The starting design was an 87-residue minibinder that laid two helices against inorganic pyrophosphatase from a bacterium of the Terrabacteria group.

Target: MEKIYEAIIEIPMGTKNKYEIDKKNDRIKLDRVLYSPMTYPAEYGFLEFTLAEDNDPLDILVLASSKTFPGCVVDARVVGYLDMVDNGEPDQKIIGVVDSDPRFSHVNEIGDIQVHTRREIKHFFKTYKDLQQNKTVEVYDFHDKIDALELILECKKRYIDNKKK

Starting binder: GEEEEDEGDSEEGRKKRRRRRQIRREYRRQKDKLFDKFEEQFLAIMSNPSLSKKEKKEERRKIRQEYIEQLDEAYEKFEKKMEAVDA

The predicted pose of the binder on its target:
């Protein structure tokens, strides 16, 4: 129930710059900037050693009380995922909280996250690409912790299977 | 909020805190073992070429339900042990 995953942060909360870590030289590069004046409602990044169906690492949004920085490794306690589709492709977002932050000690399931916070997350993803041409995003519902753990296991298996090729 | 019990620095207070820490460690270990079993079962289902997509979904539902039940049982045992410390 308290499965902890290391998330690598690409976009600190309250910002809109996506950074990329070049593993060859450990430099931080600005990859892109949101077209929207909106900012990410939480820490945003990915889980290492995973492959989603789009061949990118599995994305994670980590609720935090203070922002971190690009490349920061955060111990995230997973509580669910957001089901969404970006241009016809699955684009699920794992939802977690900073495990060591006492302000989230009571959060063990999606339903423990404040209603308005959940609304803000859905609203952000519904609209953050509205200023981009030819982009369609469909945001569905949150799924529980066990669904998220299963999704993570699927993506870890896909990563291992792809590495064997 | 829930009121925290301050047992002070007495010998009995220290003994109770040590017992609670031990019980929490045992509970965490038990939860970790249950997840490891669930993970092993899940990966075995997903790797089984003899199962259709529908059959894999049904088998996953069965192991998920078993996992939830085992977690509930582990929590009930944990709660009873924690209550016994305060008795």
């Amino acid at each position: 129930m308290e499965k902890i995953y290391e998330a690598i942060i690409e976009i600190p909360m309250g910002t809109k710059n996506k950074y990329e870590i070049d593993k060859k030289n450990d430099r931080i590069k600005l990859d892109r900037v949101l077209y929207s004046p909106m900012t990410y409602p939480a820490e945003y990044g990915f889980l290492e050693f995973t492959l989603a169906e789009d061949n990118d690492p599995l994305d994670i949004l980590v609720l935090a009380s203070s922002k971190t920085f690009p490349g920061c490794v955060v111990d995230a306690r997973v509580v669910g995922y957001l089901d969404m589709v970006d241009n016809g492709e699955p684009d699920q977002k794992i939802i977690g909280v900073v495990d060591s932050d006492p302000r989230f000690s009571h959060v063990n399931e999606i339903g423990d996250i404040q209603v308005h916070t959940r609304r803000e997350i859905k609203h952000f993803f519904k609209t953050y690409k509205d200023l981009q041409q030819n982009k369609t995003v469909e945001v569905y519902d949150f799924h529980d912790k066990i669904d998220a753990l299963e999704l993570i296991l699927e993506c870890k298996k896909r990563y291992i299977d792809n590495k064997k090729k | 909020g829930e009121e925290e019990e301050d047992e002070g620095d007495s010998e009995e207070g220290r003994k109770k805190r040590r017992r609670r820490r031990q019980i929490r460690r045992e509970y965490r270990r038990q939860k970790d073992k249950l997840f490891d079993k669930f993970e092993e079962q899940f990966l075995a289902i997903m790797s089984n070429p003899s199962l259709s997509k529908k059959e894999k979904k049904e088998e996953r539902r069965k192991i998920r339900q078993e996992y939830i039940e085992q977690l509930d049982e582990a929590y009930e045992k944990f709660e009873k042990k924690m209550e016994a410390v305060d008795a």

The binder's first helix packed along the target helix that carries Leu149, Glu150, Leu153, Glu154 and Lys157, and also reached the target's N-terminus. Its second helix covered the target's Ile146 and paired arginines with nearby acidic residues. All structures and outcomes described here were computed, not measured experimentally.

## Position 42

The first variant had isoleucine in place of the binder's Phe42, which packed against the target's Glu150, Leu153 and Glu154. It was predicted to bind far more weakly. Ile42 kept only Leu153, and although the binder's Met46 picked up Leu153 and Glu154, a small branched side chain probably could not substitute for the broad ring.

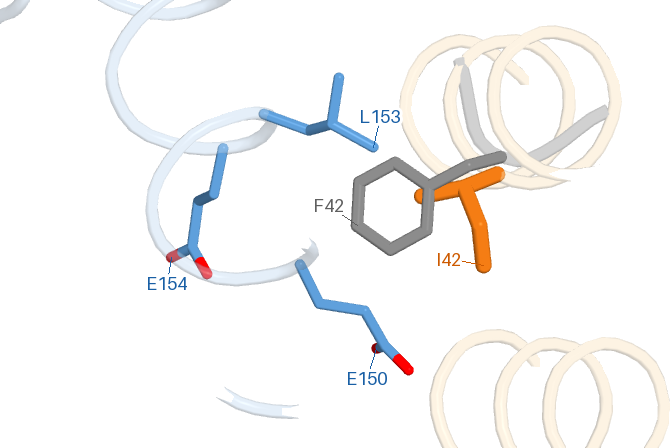
Isoleucine in place of Phe42 near Glu150, Leu153 and Glu154, with the old side chain gray, the new one orange and target residues blue. These views use one predicted model apiece and draw its polar contacts as dashes; only those that persist from model to model count as bonds in the text.

## Positions 39 and 64

Aspartate was put in place of Glu39, which touched the target's Leu153, and tyrosine in place of Arg64, which formed salt bridges with Asp144 and Asp147 and lay against Ile146. The pair was predicted to be highly damaging. No reliable pose emerged; losing a positive charge beside the target's aspartates may have contributed.

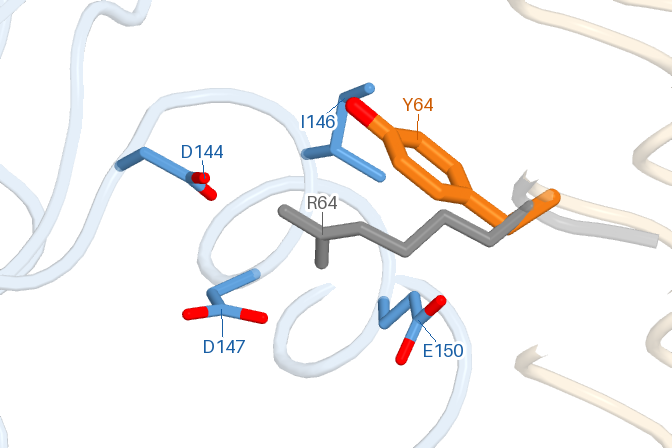
Tyrosine in place of Arg64, overlaid on the earlier pose, with Asp144, Ile146, Asp147 and Glu150.

## Positions 42 and 60

This variant combined leucine in place of Phe42 with tyrosine in place of Arg60, the salt-bridge partner of the target's Glu150 and Glu154. Binding was predicted to be much worse. The binder could not be placed with confidence, and either the lost ring or the lost charge could have been responsible.

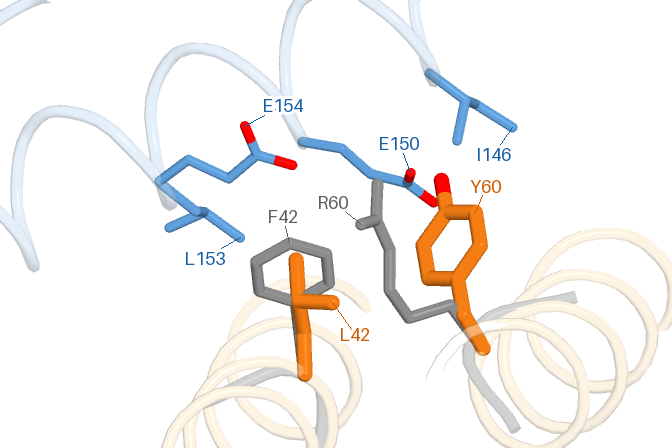
Leucine in place of Phe42 and tyrosine in place of Arg60, overlaid on the earlier pose, with Glu150, Leu153 and Glu154.

## Positions 42 and 43

Tryptophan in place of Phe42 was paired with aspartate in place of Leu43, which rested on the target's Lys157. The mutations were predicted to diminish binding. Trp42 met Leu153, Glu154 and Lys157 but not Glu150, Asp43 made no stable contact, and Arg60 lost its salt bridges. Aspartate may have been too short and polar to cover the lysine's hydrocarbon stem.

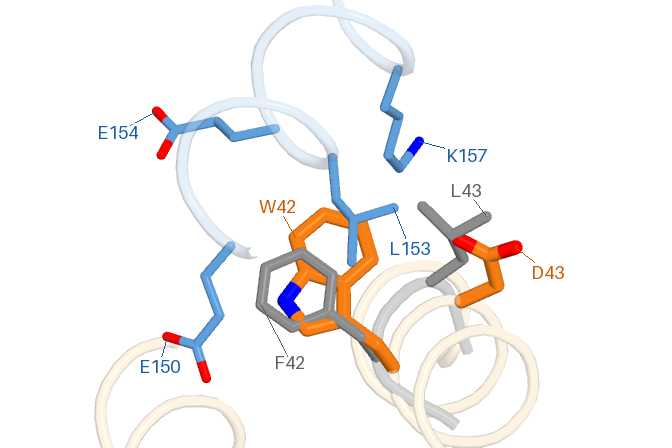
Tryptophan in place of Phe42 and aspartate in place of Leu43, with Glu150, Leu153, Glu154 and Lys157.

## Positions 38 and 42

Tryptophan was introduced in place of both Phe38 and Phe42, which each touched the target's Glu150. This variant was predicted to bind more tightly and became the best design so far. Trp38 spread over Ile146, Leu149, Glu150 and Leu153, while Trp42 hydrogen-bonded to Glu150 and extended the old ring's packing to Lys157. The wider coverage probably outweighed the loss of Arg60's bridge to Glu154, though neither mutation was tested alone.

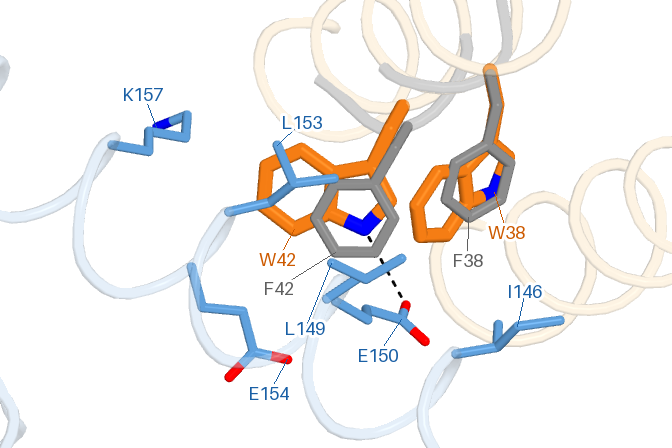
Tryptophan in place of Phe38 and Phe42, with Ile146, Leu149, Glu150, Leu153, Glu154 and Lys157.

## Positions 31 and 39

The double-tryptophan design received arginine in place of Lys31, which formed a salt bridge with the target's Glu2, and aspartate in place of Glu39, beside Leu153. The combination was predicted to be strongly deleterious. Arg31 traded the bridge for packing on Met1 and Glu2 and a hydrogen bond to the Met1 backbone, while Asp39 still touched Leu153. The mutations' separate effects were unresolved.

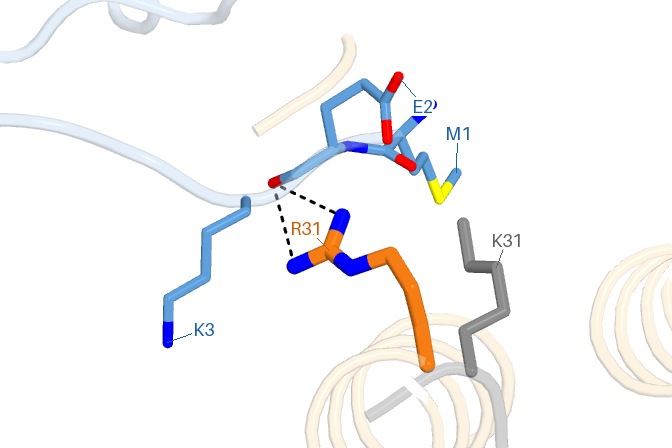
Arginine in place of Lys31, with Met1, Glu2 and Lys3.

## Position 39

Arginine in place of Glu39 reversed the charge of a side chain lying against the target's Leu153. Weaker binding was predicted. Arg39 retained that contact, so packing did not explain the result; a positive charge may be unwelcome near the target's Lys156 and Lys157.

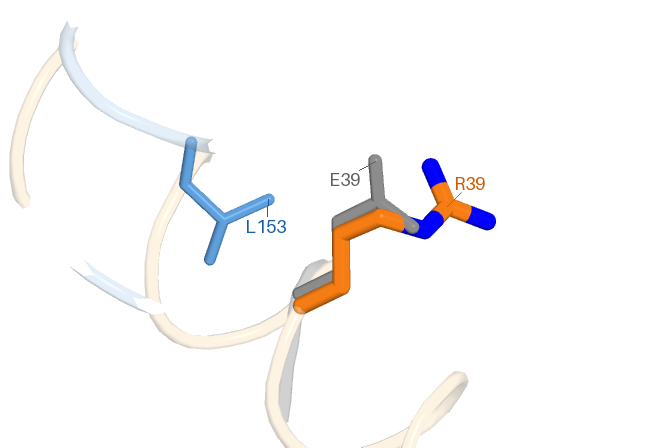
Arginine in place of Glu39, with Leu153.

## Positions 42 and 64

Tyrosine in place of Trp42, the hydrogen-bond partner of the target's Glu150, was combined with asparagine in place of Arg64, which now bridged Asp144, Asp147 and Glu150. The variant was predicted to bind far worse. Its pose was uncertain, plausibly because ring area and charge pairing were reduced together.

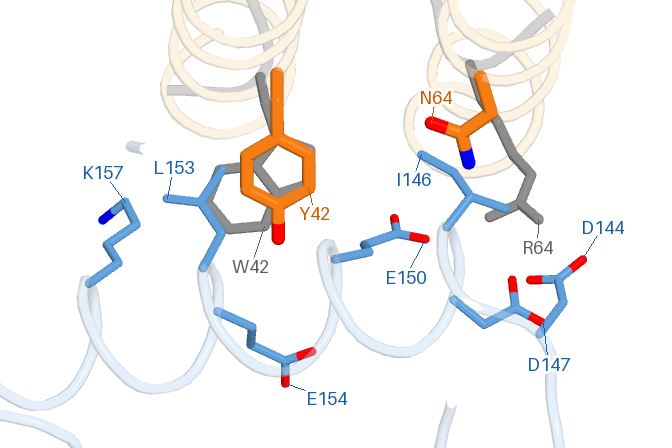
Tyrosine in place of Trp42 and asparagine in place of Arg64, with Asp144, Asp147, Glu150 and Leu153.

## Positions 28 and 64

Here tryptophan stood in place of Arg28, which touched the target's Met1, and histidine in place of Arg64, at the acidic cluster. These mutations were predicted to diminish binding sharply. As with the earlier replacements of Arg64, no dependable pose was found, suggesting a need for its reach and charge, although a second mutation always accompanied its loss.

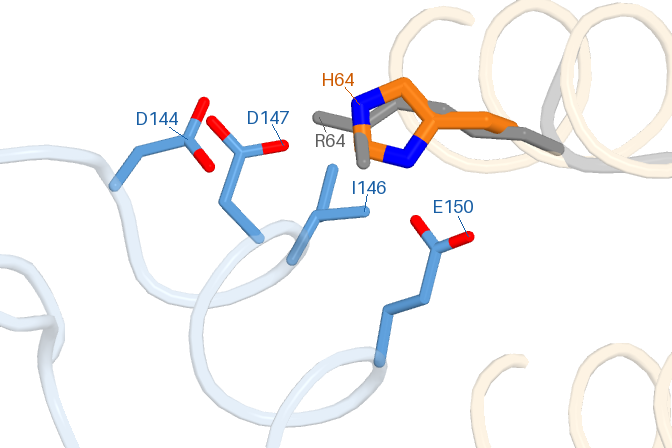
Histidine in place of Arg64, with Asp144, Ile146, Asp147 and Glu150.

## Position 39 again

Aspartate in place of Glu39, next to the target's Leu153, was now tested alone. It was predicted to be very damaging. Asp39 still met Leu153 and the binder's Leu43 gained packing on Lys157, so the contacts offered no explanation. Aspartate's shorter reach or lower helix propensity may have mattered, and this mutation could account for both earlier results involving it.

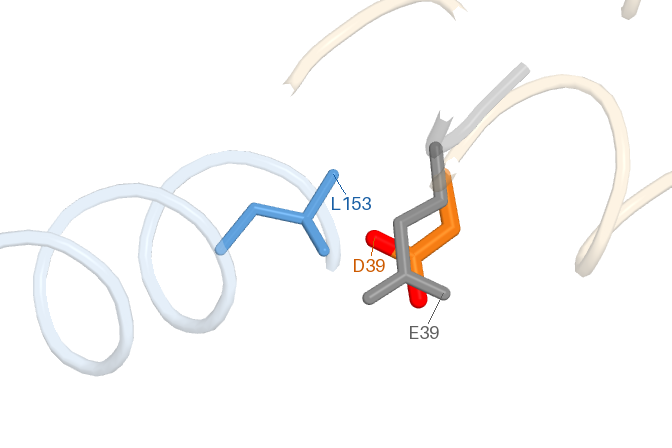
Aspartate in place of Glu39, with Leu153.

## Position 67

Alanine was put in place of Tyr67, which packed against the target's Ile146. Much weaker binding was predicted. Ala67 had no lasting contact, and the binder also lost Arg28's contact with Met1, Trp42's with Lys157 and Arg64's bridge to Glu150. The ring therefore seemed to steady the wider interface.

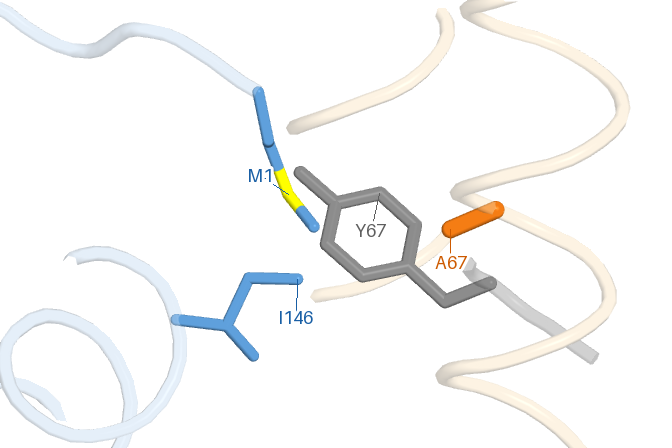
Alanine in place of Tyr67, with Met1 and Ile146.

## Position 43

This variant had phenylalanine in place of Leu43, which only grazed the target's Lys157 in the best design so far. The mutation was predicted to boost binding and was carried forward. Phe43 packed against Lys157, and the binder's Glu39 gained a salt bridge with Lys156. The ring probably covered the lysine's stem more fully than leucine or aspartate could.

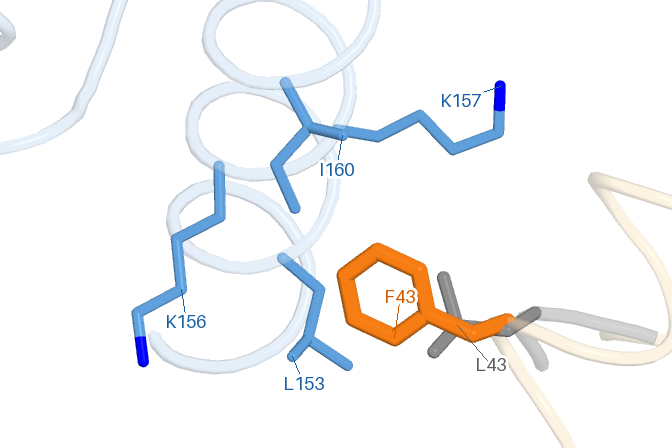
Phenylalanine in place of Leu43, with Leu153, Lys156, Lys157 and Ile160.

## Position 31

Asparagine in place of Lys31 altered the residue that packed and paired with the target's Glu2. The mutation was predicted to be neutral and was not retained. Asn31 touched Met1 instead, suggesting that this peripheral salt bridge was dispensable.

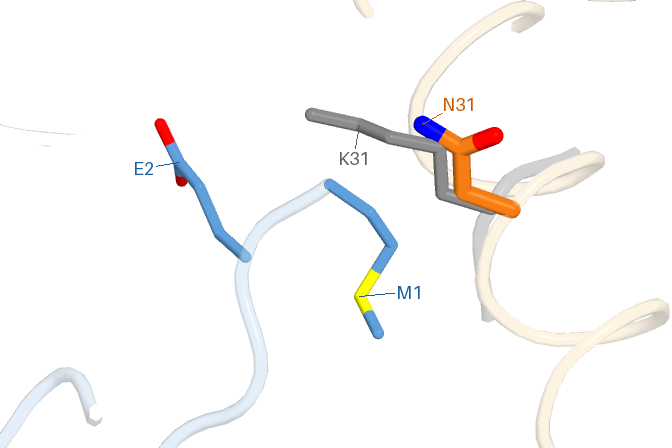
Asparagine in place of Lys31, with Met1 and Glu2.

## Position 46

Tyrosine was tried in place of Met46, which lay against the target's Lys157. It was predicted to be severely deleterious. Tyr46 kept that contact and Phe43 gained Leu153, but Trp42 lost its hydrogen bond to Glu150 and its packing on Glu150 and Lys157. The rigid ring may have crowded the tryptophan out of position.

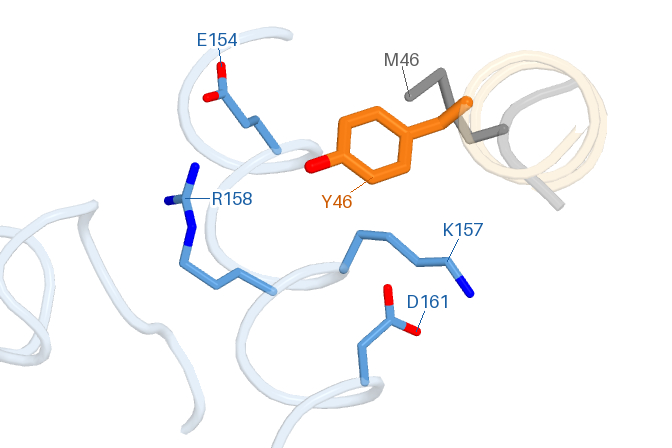
Tyrosine in place of Met46, with Glu154, Lys157, Arg158 and Asp161.

## Position 38

Histidine in place of Trp38 changed the ring spanning the target's Ile146, Leu149, Glu150 and Leu153. The variant was predicted to bind far more weakly. His38 hydrogen-bonded to Glu150 but gave up the packing, and Trp42 and Arg60 both lost Glu150. Neither this bond nor a new contact between the binder's Asp32 and Glu2 appeared to compensate for the lost hydrophobic coverage.

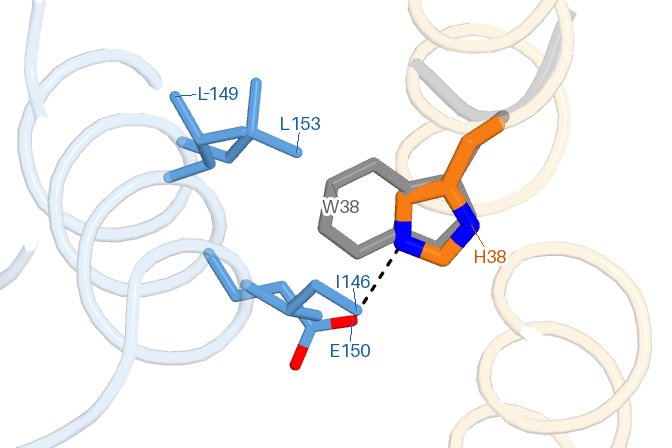
Histidine in place of Trp38, with Ile146, Leu149, Glu150 and Leu153.

## The best design and the target's preferences

The best design overall carried tryptophan in place of Phe38 and Phe42 and phenylalanine in place of Leu43. It had a confidently modelled interface and was predicted to bind far better than the start.

Final binder: GEEEEDEGDSEEGRKKRRRRRQIRREYRRQKDKLFDKWEEQWFAIMSNPSLSKKEKKEERRKIRQEYIEQLDEAYEKFEKKMEAVDA

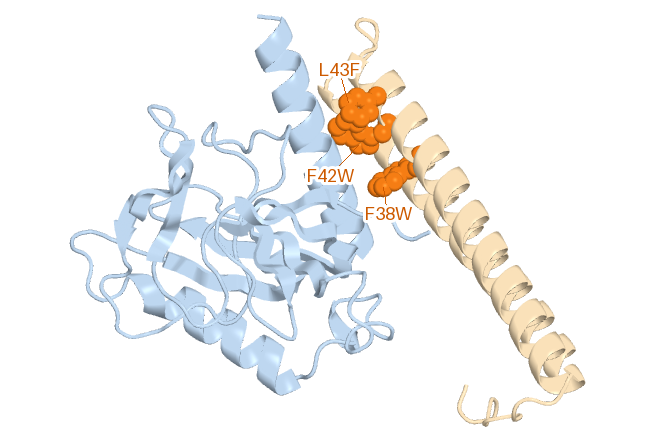
The final complex, with the target pale blue, the binder pale orange and side chains that differ from the start as orange spheres.

The predictions favored large aromatic side chains along the target helix: Trp38 over the hydrophobic patch of Ile146, Leu149 and Leu153, Trp42 hydrogen-bonded to Glu150, Phe43 on Lys157 and Tyr67 on Ile146. Around this core they favored Glu39 beside Leu153 and Lys156, flexible Met46, and, on less direct evidence, Arg60 and Arg64 facing the acidic cluster of Asp144, Asp147 and Glu150. Position 31 tolerated asparagine. The changes to avoid, by these predictions, were smaller side chains at 38, 42 or 67, aspartate or arginine at 39, tyrosine at 46, and probably aspartate at 43 or the loss of either arginine.